How can an antibody grip a surface where greasy and polar groups sit side by side? This site, on a WG repeat-containing protein from Fluviicola sp., mixes isoleucines and prolines with threonines, histidines and acidic residues across strands and loops. A binder has to cover the hydrocarbon without leaving buried polar groups short of partners.

The target sequence: MNFKQLLIGVLLFSSVSYGQTGYKKVYKSGEYQPNWSLVKTIAGTYGFIDKSGKEVVHPIYAKIWKFGEYHENIALVKSITDTYGFIDKTGKEVVHPIYTLEEIKQRFRTLYQP

The starting antibody Fv: VH: EVQLVQSGAEVKKPGASVKVSCKASGYTFTGYRMYWVRQAPGQGLEWIGEIKPENGGTNFNEKFKSRATLTVDTSTSTAYLELSSLRSEDTAVYYCARHGPVDYWGQGTLVTVSS VL: DIQMTQSPSSLSASVGDRVTITCKASQNIYTFLAWFQQKPGKAPKGLIYSASYLLSGVPSRFSGSGSGTDFTLTISSLQPEDFATYYCQQKSLNSTTFGQGTKVEIK

Computed backbone of the complex, before any changes:
Amino acid sequence: MNFKQLLIGVLLFSSVSYGQTGYKKVYKSGEYQPNWSLVKTIAGTYGFIDKSGKEVVHPIYAKIWKFGEYHENIALVKSITDTYGFIDKTGKEVVHPIYTLEEIKQRFRTLYQP
Amino acid sequence: EVQLVQSGAEVKKPGASVKVSCKASGYTFTGYRMYWVRQAPGQGLEWIGEIKPENGGTNFNEKFKSRATLTVDTSTSTAYLELSSLRSEDTAVYYCARHGPVDYWGQGTLVTVSS
Amino acid sequence: DIQMTQSPSSLSASVGDRVTITCKASQNIYTFLAWFQQKPGKAPKGLIYSASYLLSGVPSRFSGSGSGTDFTLTISSLQPEDFATYYCQQKSLNSTTFGQGTKVEIK
């Protein structure tokens, strides 16, 4: 194994090790909420961190939508089991993500009562 | 109420195939993944694979990938497991389960493989 | 693949005892863990989802806790009908795996 192949192997091994403890991607802040950055884990799930790097929404969601599509203070979230709920602007899961999208569309006004 | 009703017990010879059905009711069939698990006598639960009814996409335990086929018929809300090239060690109870925050299980289908 | 390790593999306890079963994941699964009860000849029955939420109809003596890699199922006061094997299950975007099970026997 030549020096470049050894370095590539070591780099890939180190990258895999660090990737298991970090985010695959950190997006620009402010696209969803002021001072929140969307993050994506190696497992492909999404959450948010604040400017200090604190997880304000744990990265457990298969997808997160923008706030205001159903009510100004909530954002639709999709679980890893393909069911839906809502988070609020504090990062609280105000509707546990156990509903189909059809149930959300028909029932969100009764599921989320501010 | 969510119900998963499976087809009846099967007795097969080595080398044959079996097809187990799982009819779903009480929920939107295309809204949840369906997965299959087997349990050999006296053993634990072994995941076989899963299917997304909305598009037919599948994922498998590598152990079964070459012999297992998962399909759905959305018009009848029914999922199917077909396992080919059966061996005596495939003797087990086969379960379907709806994969969601809360999982619901079928009653199980005993498949016996004997010469 | 995510490996799930339960302990103990079996235990004996008396009616009224507090029983604790643990499940360890080989990597962070956040709170996507379920607990199941299975009696001989029966399909598994759900107890806990998302690590700590009791399913409807499950007695309050059952509780779940944990996040990340370490999870616990607790039966606060064991009853005769709690004889069963208990399984943990991890959920991910593209797979699921089970712990090997914990058989609970009453003395």

All structures and binding outcomes here are predictions from a modelled interface, not measurements. Numbering runs sequentially along each chain. Antibody residues are marked VH or VL, and unmarked residues belong to the target. Each replacement is made in, and compared with, the best design so far.

## Step 1: VH P101->V

Q: The starting design has no reliable placement on the target, so the contacts of this CDR-H3 proline are unknown. What does VH P101->V do to the interaction?

A: It loosens the predicted interaction, and proline stays. The variant cannot be placed with confidence either, so no contacts explain the result.

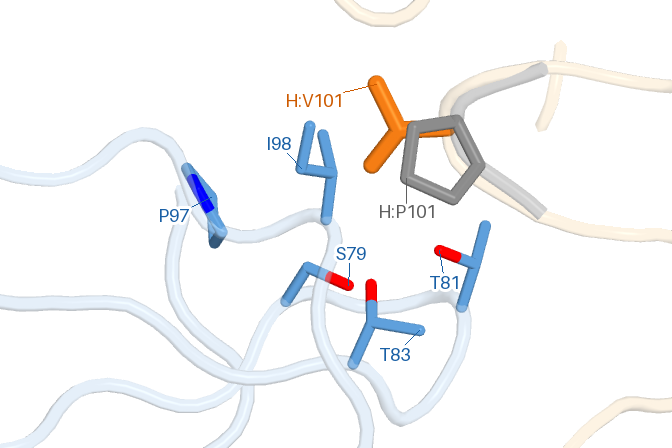
VH P101->V near target T81, T83 and I98, with the old side chain gray, the new one orange and target residues blue. Each close-up shows one of several predicted models, with close polar atoms joined by dashes; the description keeps to bonds found in a majority of the models.

## Step 2: VL F32->Y

Q: VL F32->Y adds a hydroxyl to a CDR-L1 ring whose partners are likewise unknown. Does it favour or disfavour binding?

A: It disfavours binding in the model and is dropped. How the antibody sits remains uncertain, which leaves the cause open.

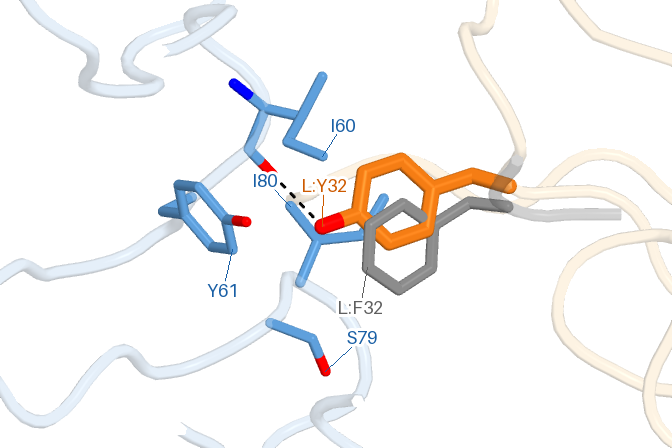
VL F32->Y near target I60, Y61, S79 and I80, with the old binder laid onto the new pose.

## Step 3: VH G31->N

Q: VH G31->N gives an amide side chain to a CDR-H1 glycine with no established contacts. Is it harmful or helpful?

A: Helpful, by prediction, and it is carried forward. The complex now has a credible arrangement, although the asparagine only grazes D82 and T100. Such light contact explains little; replacing a flexible glycine may instead steady the loop.

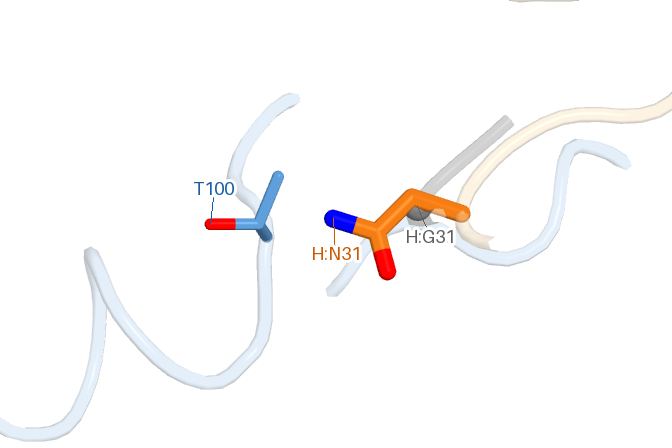
VH G31->N beside target T100.

## Step 4: VH R33->T

Q: In CDR-H1, VH R33 forms a salt bridge with D82 and a hydrogen bond to the backbone of I80. Any binding penalty from VH R33->T?

A: Yes, a large predicted penalty, so arginine stays. The model no longer settles on a placement. Threonine is short and neutral, and probably cannot replace either link.

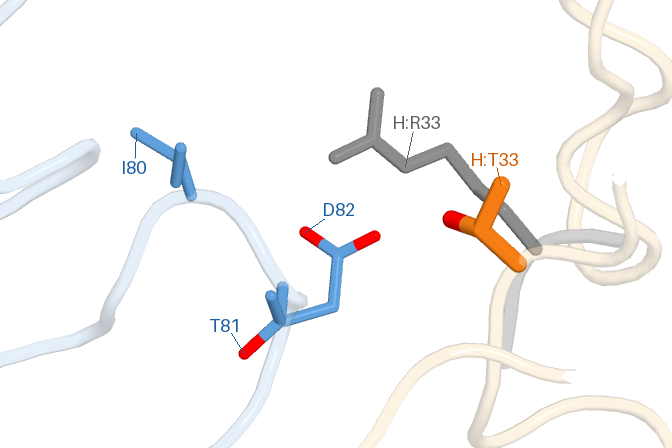
VH R33->T near target I80, T81 and D82, with the variant laid onto the earlier design's pose.

## Step 5: VH P101->F

Q: VH P101 now rests against T81, T83 and I98. What does VH P101->F do to the interaction?

A: It greatly loosens the modelled interaction and is discarded. No dependable arrangement emerges. The phenyl ring may be too bulky here, and the loop also loses proline's restraint on its backbone.

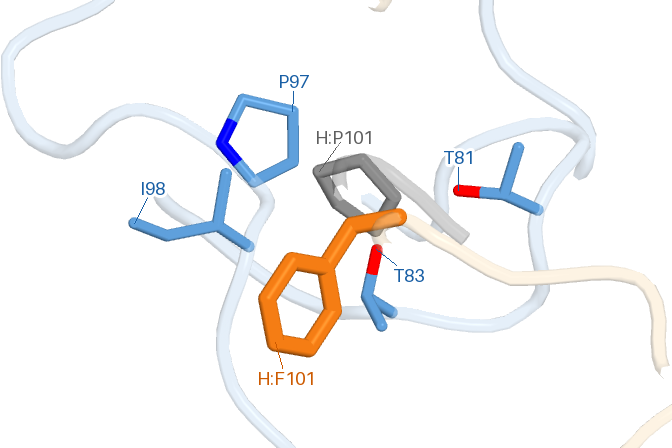
VH P101->F among target T81, T83, P97 and I98.

## Step 6: VH R33->M

Q: VH R33->M puts a long, uncharged side chain where arginine engages D82 and the I80 backbone. Does it favour or disfavour binding?

A: It strongly disfavours predicted binding, and arginine is retained. The placement again becomes uncertain. Since methionine and threonine both fall short, the position seems to need arginine's charge and hydrogen bond donors, beyond length alone.

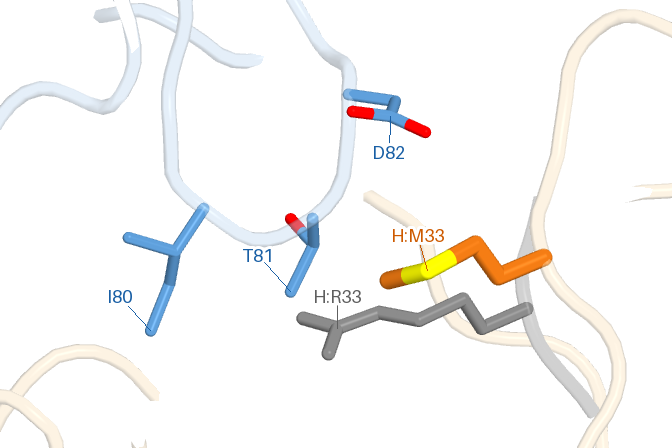
VH R33->M beside target I80, T81 and D82.

## Step 7: VH H99->Y

Q: VH H99, in CDR-H3, lies against T81. Is VH H99->Y harmful or helpful?

A: Neither, apparently: computed binding is about the same, and the best design so far keeps histidine. Tyrosine also leans on T81, suggesting that the two rings do much the same job.

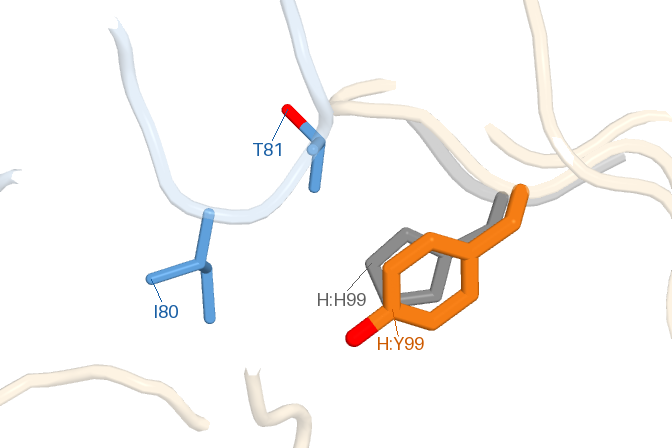
VH H99->Y beside target I80 and T81.

## Step 8: VL F32->I

Q: The ring of VL F32 meets two target isoleucines, I60 and I80. Any binding penalty from VL F32->I?

A: None; the prediction is a bonus, and the replacement is kept. Isoleucine touches the same pair, so the gain may come from fit. A compact, branched hydrocarbon could nest there better than a flat ring, which also agrees with tyrosine's earlier setback.

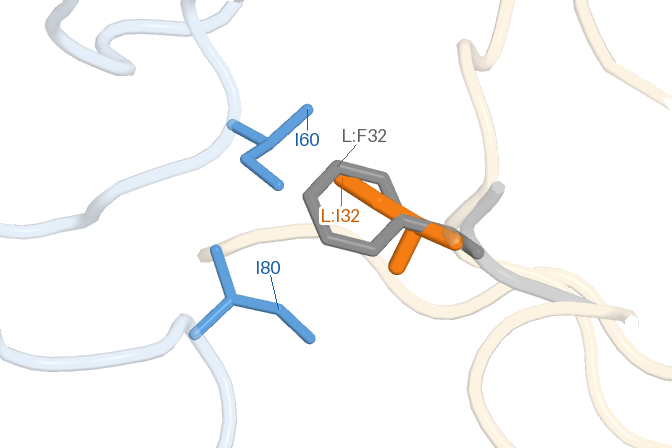
VL F32->I beside target I60 and I80.

## Step 9: VH P101->V

Q: With VL I32 in place, VH P101 contacts T83 and I98. What does VH P101->V do to the interaction in this setting?

A: It loosens the computed interaction again, so proline remains. Valine reaches both partners, but VH Y32 loses its contact with T83. Proline's ring may hold CDR-H3 in a shape that also helps neighbouring residues meet the target.

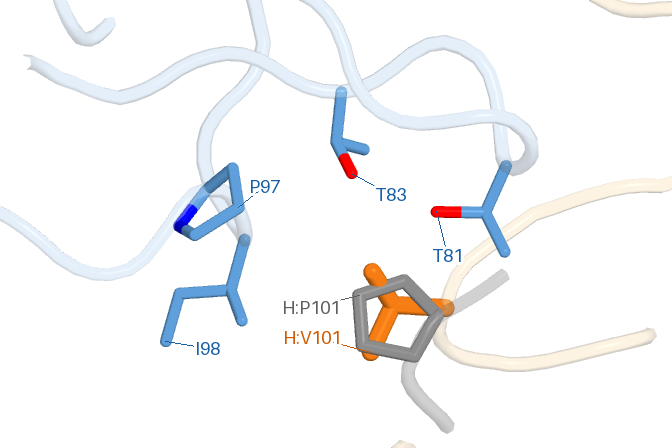
VH P101->V among target T81, T83, P97 and I98.

## Step 10: VL Y49->I

Q: VL Y49 is a framework residue that sits against I98. Does VL Y49->I favour or disfavour binding?

A: It is predicted to disfavour binding and is set aside. Isoleucine only brushes H96 and I98, and the contact between VH Y32 and T83 disappears. Tyrosine's reach and broad face probably span a gap that the shorter side chain leaves open.

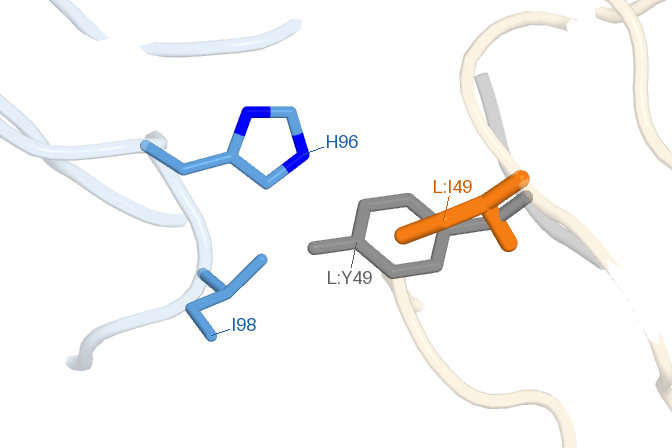
VL Y49->I beside target H96 and I98.

## Step 11: VL Y53->F

Q: In CDR-L2, VL Y53 both lies against H96 and hydrogen bonds to it. Is VL Y53->F harmful or helpful?

A: Neither, as far as the model can tell, and tyrosine stays. Phenylalanine keeps the ring contact while giving up the hydrogen bond. That bond appears to add little, perhaps because water serves the histidine equally well.

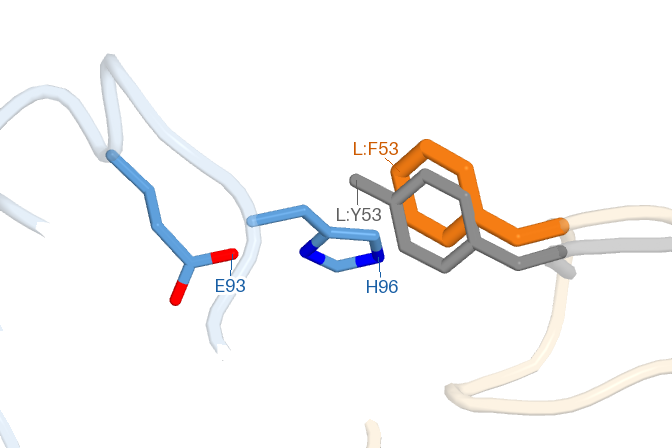
VL Y53->F near target E93 and H96.

## Step 12: VH P101->A

Q: VH P101->A leaves a methyl group where proline meets T83 and I98. Any binding penalty?

A: Yes, a predicted penalty, and alanine is not adopted. Both contacts go, although its backbone gains a hydrogen bond to T81, which VL K91 now touches too. With alanine, valine and phenylalanine all faring worse, proline seems to offer a particular combination of size and stiffness.

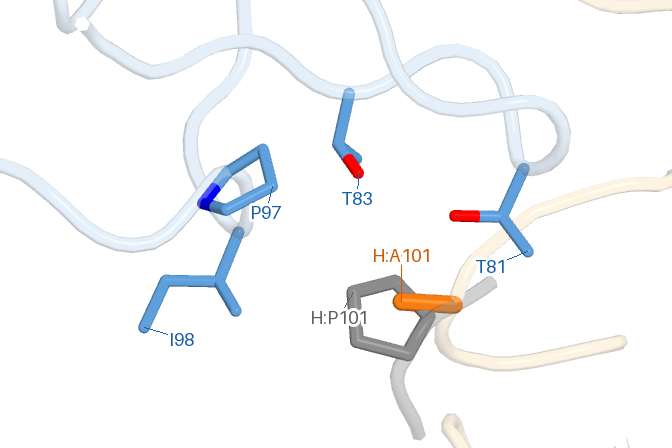
VH P101->A among target T81, T83, P97 and I98.

## Step 13: VH Y32->I

Q: VH Y32, in CDR-H1, rests on T83. What does VH Y32->I do to the interaction?

A: It weakens the modelled interaction, so tyrosine is kept. Isoleucine contacts D82 instead, the backbone of VH R33 gains a hydrogen bond to D82, and VL K91 reaches T81. These additions apparently do not make up for losing the aromatic ring against T83.

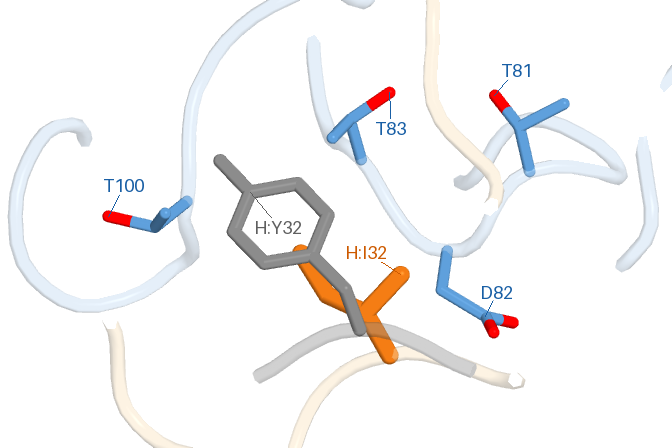
VH Y32->I near target T81, D82, T83 and T100.

## Step 14: VL K91->V

Q: VL K91, in CDR-L3, lies alongside I80. Does VL K91->V favour or disfavour binding?

A: It disfavours computed binding, and lysine remains. Valine still meets I80, while VL Y49 gains packing and a hydrogen bond with H96. The contacts do not account for the decline.

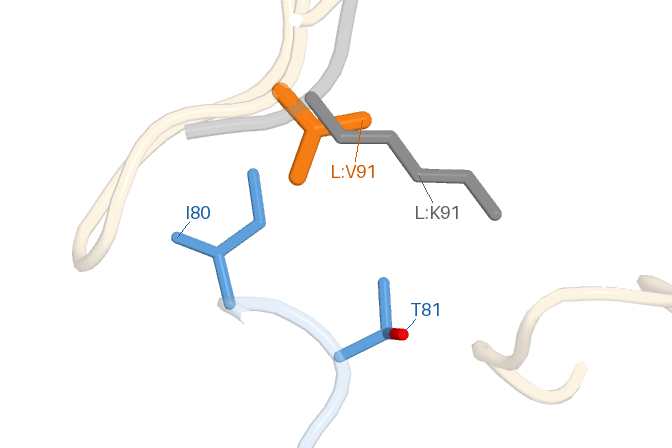
VL K91->V beside target I80 and T81.

## Step 15: VH H99->R

Q: In the best design so far, VH H99 touches both I80 and T81. Is VH H99->R harmful or helpful?

A: Very helpful, according to the prediction, and it is carried forward. Arginine trades that packing for a hydrogen bond to the I80 backbone. Elsewhere, VL K91 gains contact with T81 and VL L93 loses contact with T45. Arginine probably reaches a carbonyl oxygen that neither histidine nor tyrosine engages, and its positive charge may suit the neighbourhood of D82.

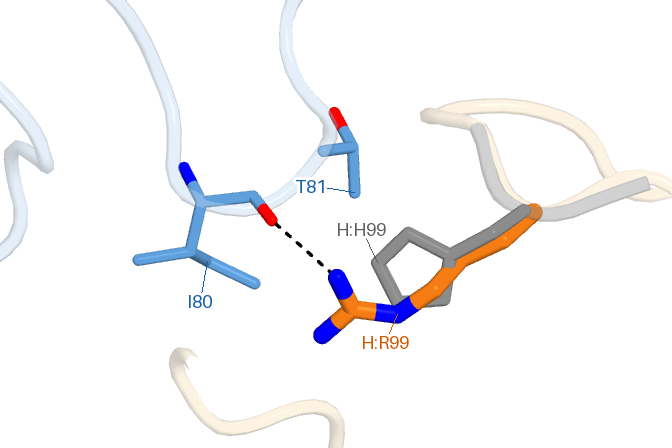
VH H99->R beside target I80 and T81.

## Step 16: VH Y32->R

Q: VH Y32 now lies against both T83 and T100. Any binding penalty from VH Y32->R?

A: Yes, a heavy one in the model, so tyrosine stays. Arginine merely skims T81, T83 and T100. As with isoleucine, the likely loss is the ring's broad packing surface, and another positive charge next to VH R33 may add to the cost.

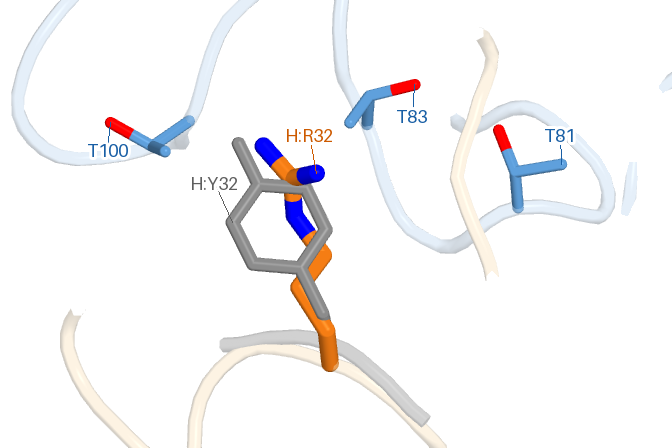
VH Y32->R near target T81, T83 and T100.

## What this target wants

The best design overall carries VH G31->N, VL F32->I and VH H99->R. Its predicted binding is far better than that of the start, and its interface is modelled with confidence.

Its sequences: VH: EVQLVQSGAEVKKPGASVKVSCKASGYTFTNYRMYWVRQAPGQGLEWIGEIKPENGGTNFNEKFKSRATLTVDTSTSTAYLELSSLRSEDTAVYYCARRGPVDYWGQGTLVTVSS VL: DIQMTQSPSSLSASVGDRVTITCKASQNIYTILAWFQQKPGKAPKGLIYSASYLLSGVPSRFSGSGSGTDFTLTISSLQPEDFATYYCQQKSLNSTTFGQGTKVEIK

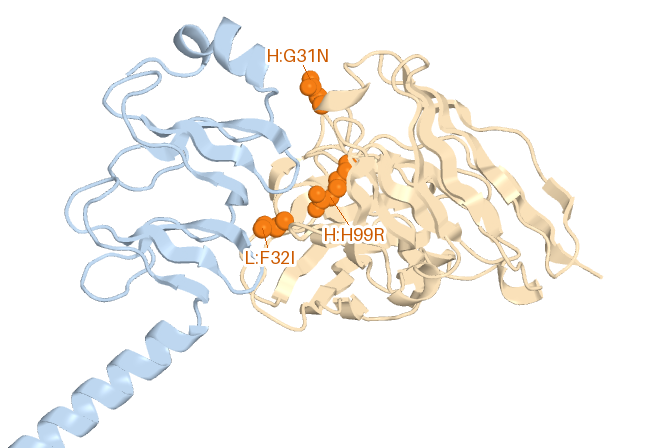
The whole final complex, with the target pale blue, the binder pale orange and side chains that differ from the start as orange spheres.

The predictions favour two arginines facing the stretch from I80 to D82: VH R33 for the salt bridge with D82, and VH R99 for a hydrogen bond to the I80 backbone. Beside them, they favour proline at VH 101 against T83 and I98, and tyrosine at VH 32 against T83 and T100. Asparagine is preferred to glycine at VH 31, probably for an indirect reason.

On the VL side, the model prefers a branched hydrocarbon at VL 32 against I60 and I80, tyrosine over isoleucine at VL 49 against I98, and lysine over valine at VL 91, which ends up against T81. Either tyrosine or phenylalanine serves at VL 53 against H96. VL Y30 hydrogen bonds to E55 and covers H58, P59 and I60, while VL L93 meets G44, A62 and I80, but alternatives at these two positions are untested.

The predictions argue against neutralising VH R33, replacing VH P101, or removing the rings at VH 32 and VL 49. They also caution against adding arginine indiscriminately or trusting extra contacts alone, since several variants gain a hydrogen bond and are still expected to bind less well.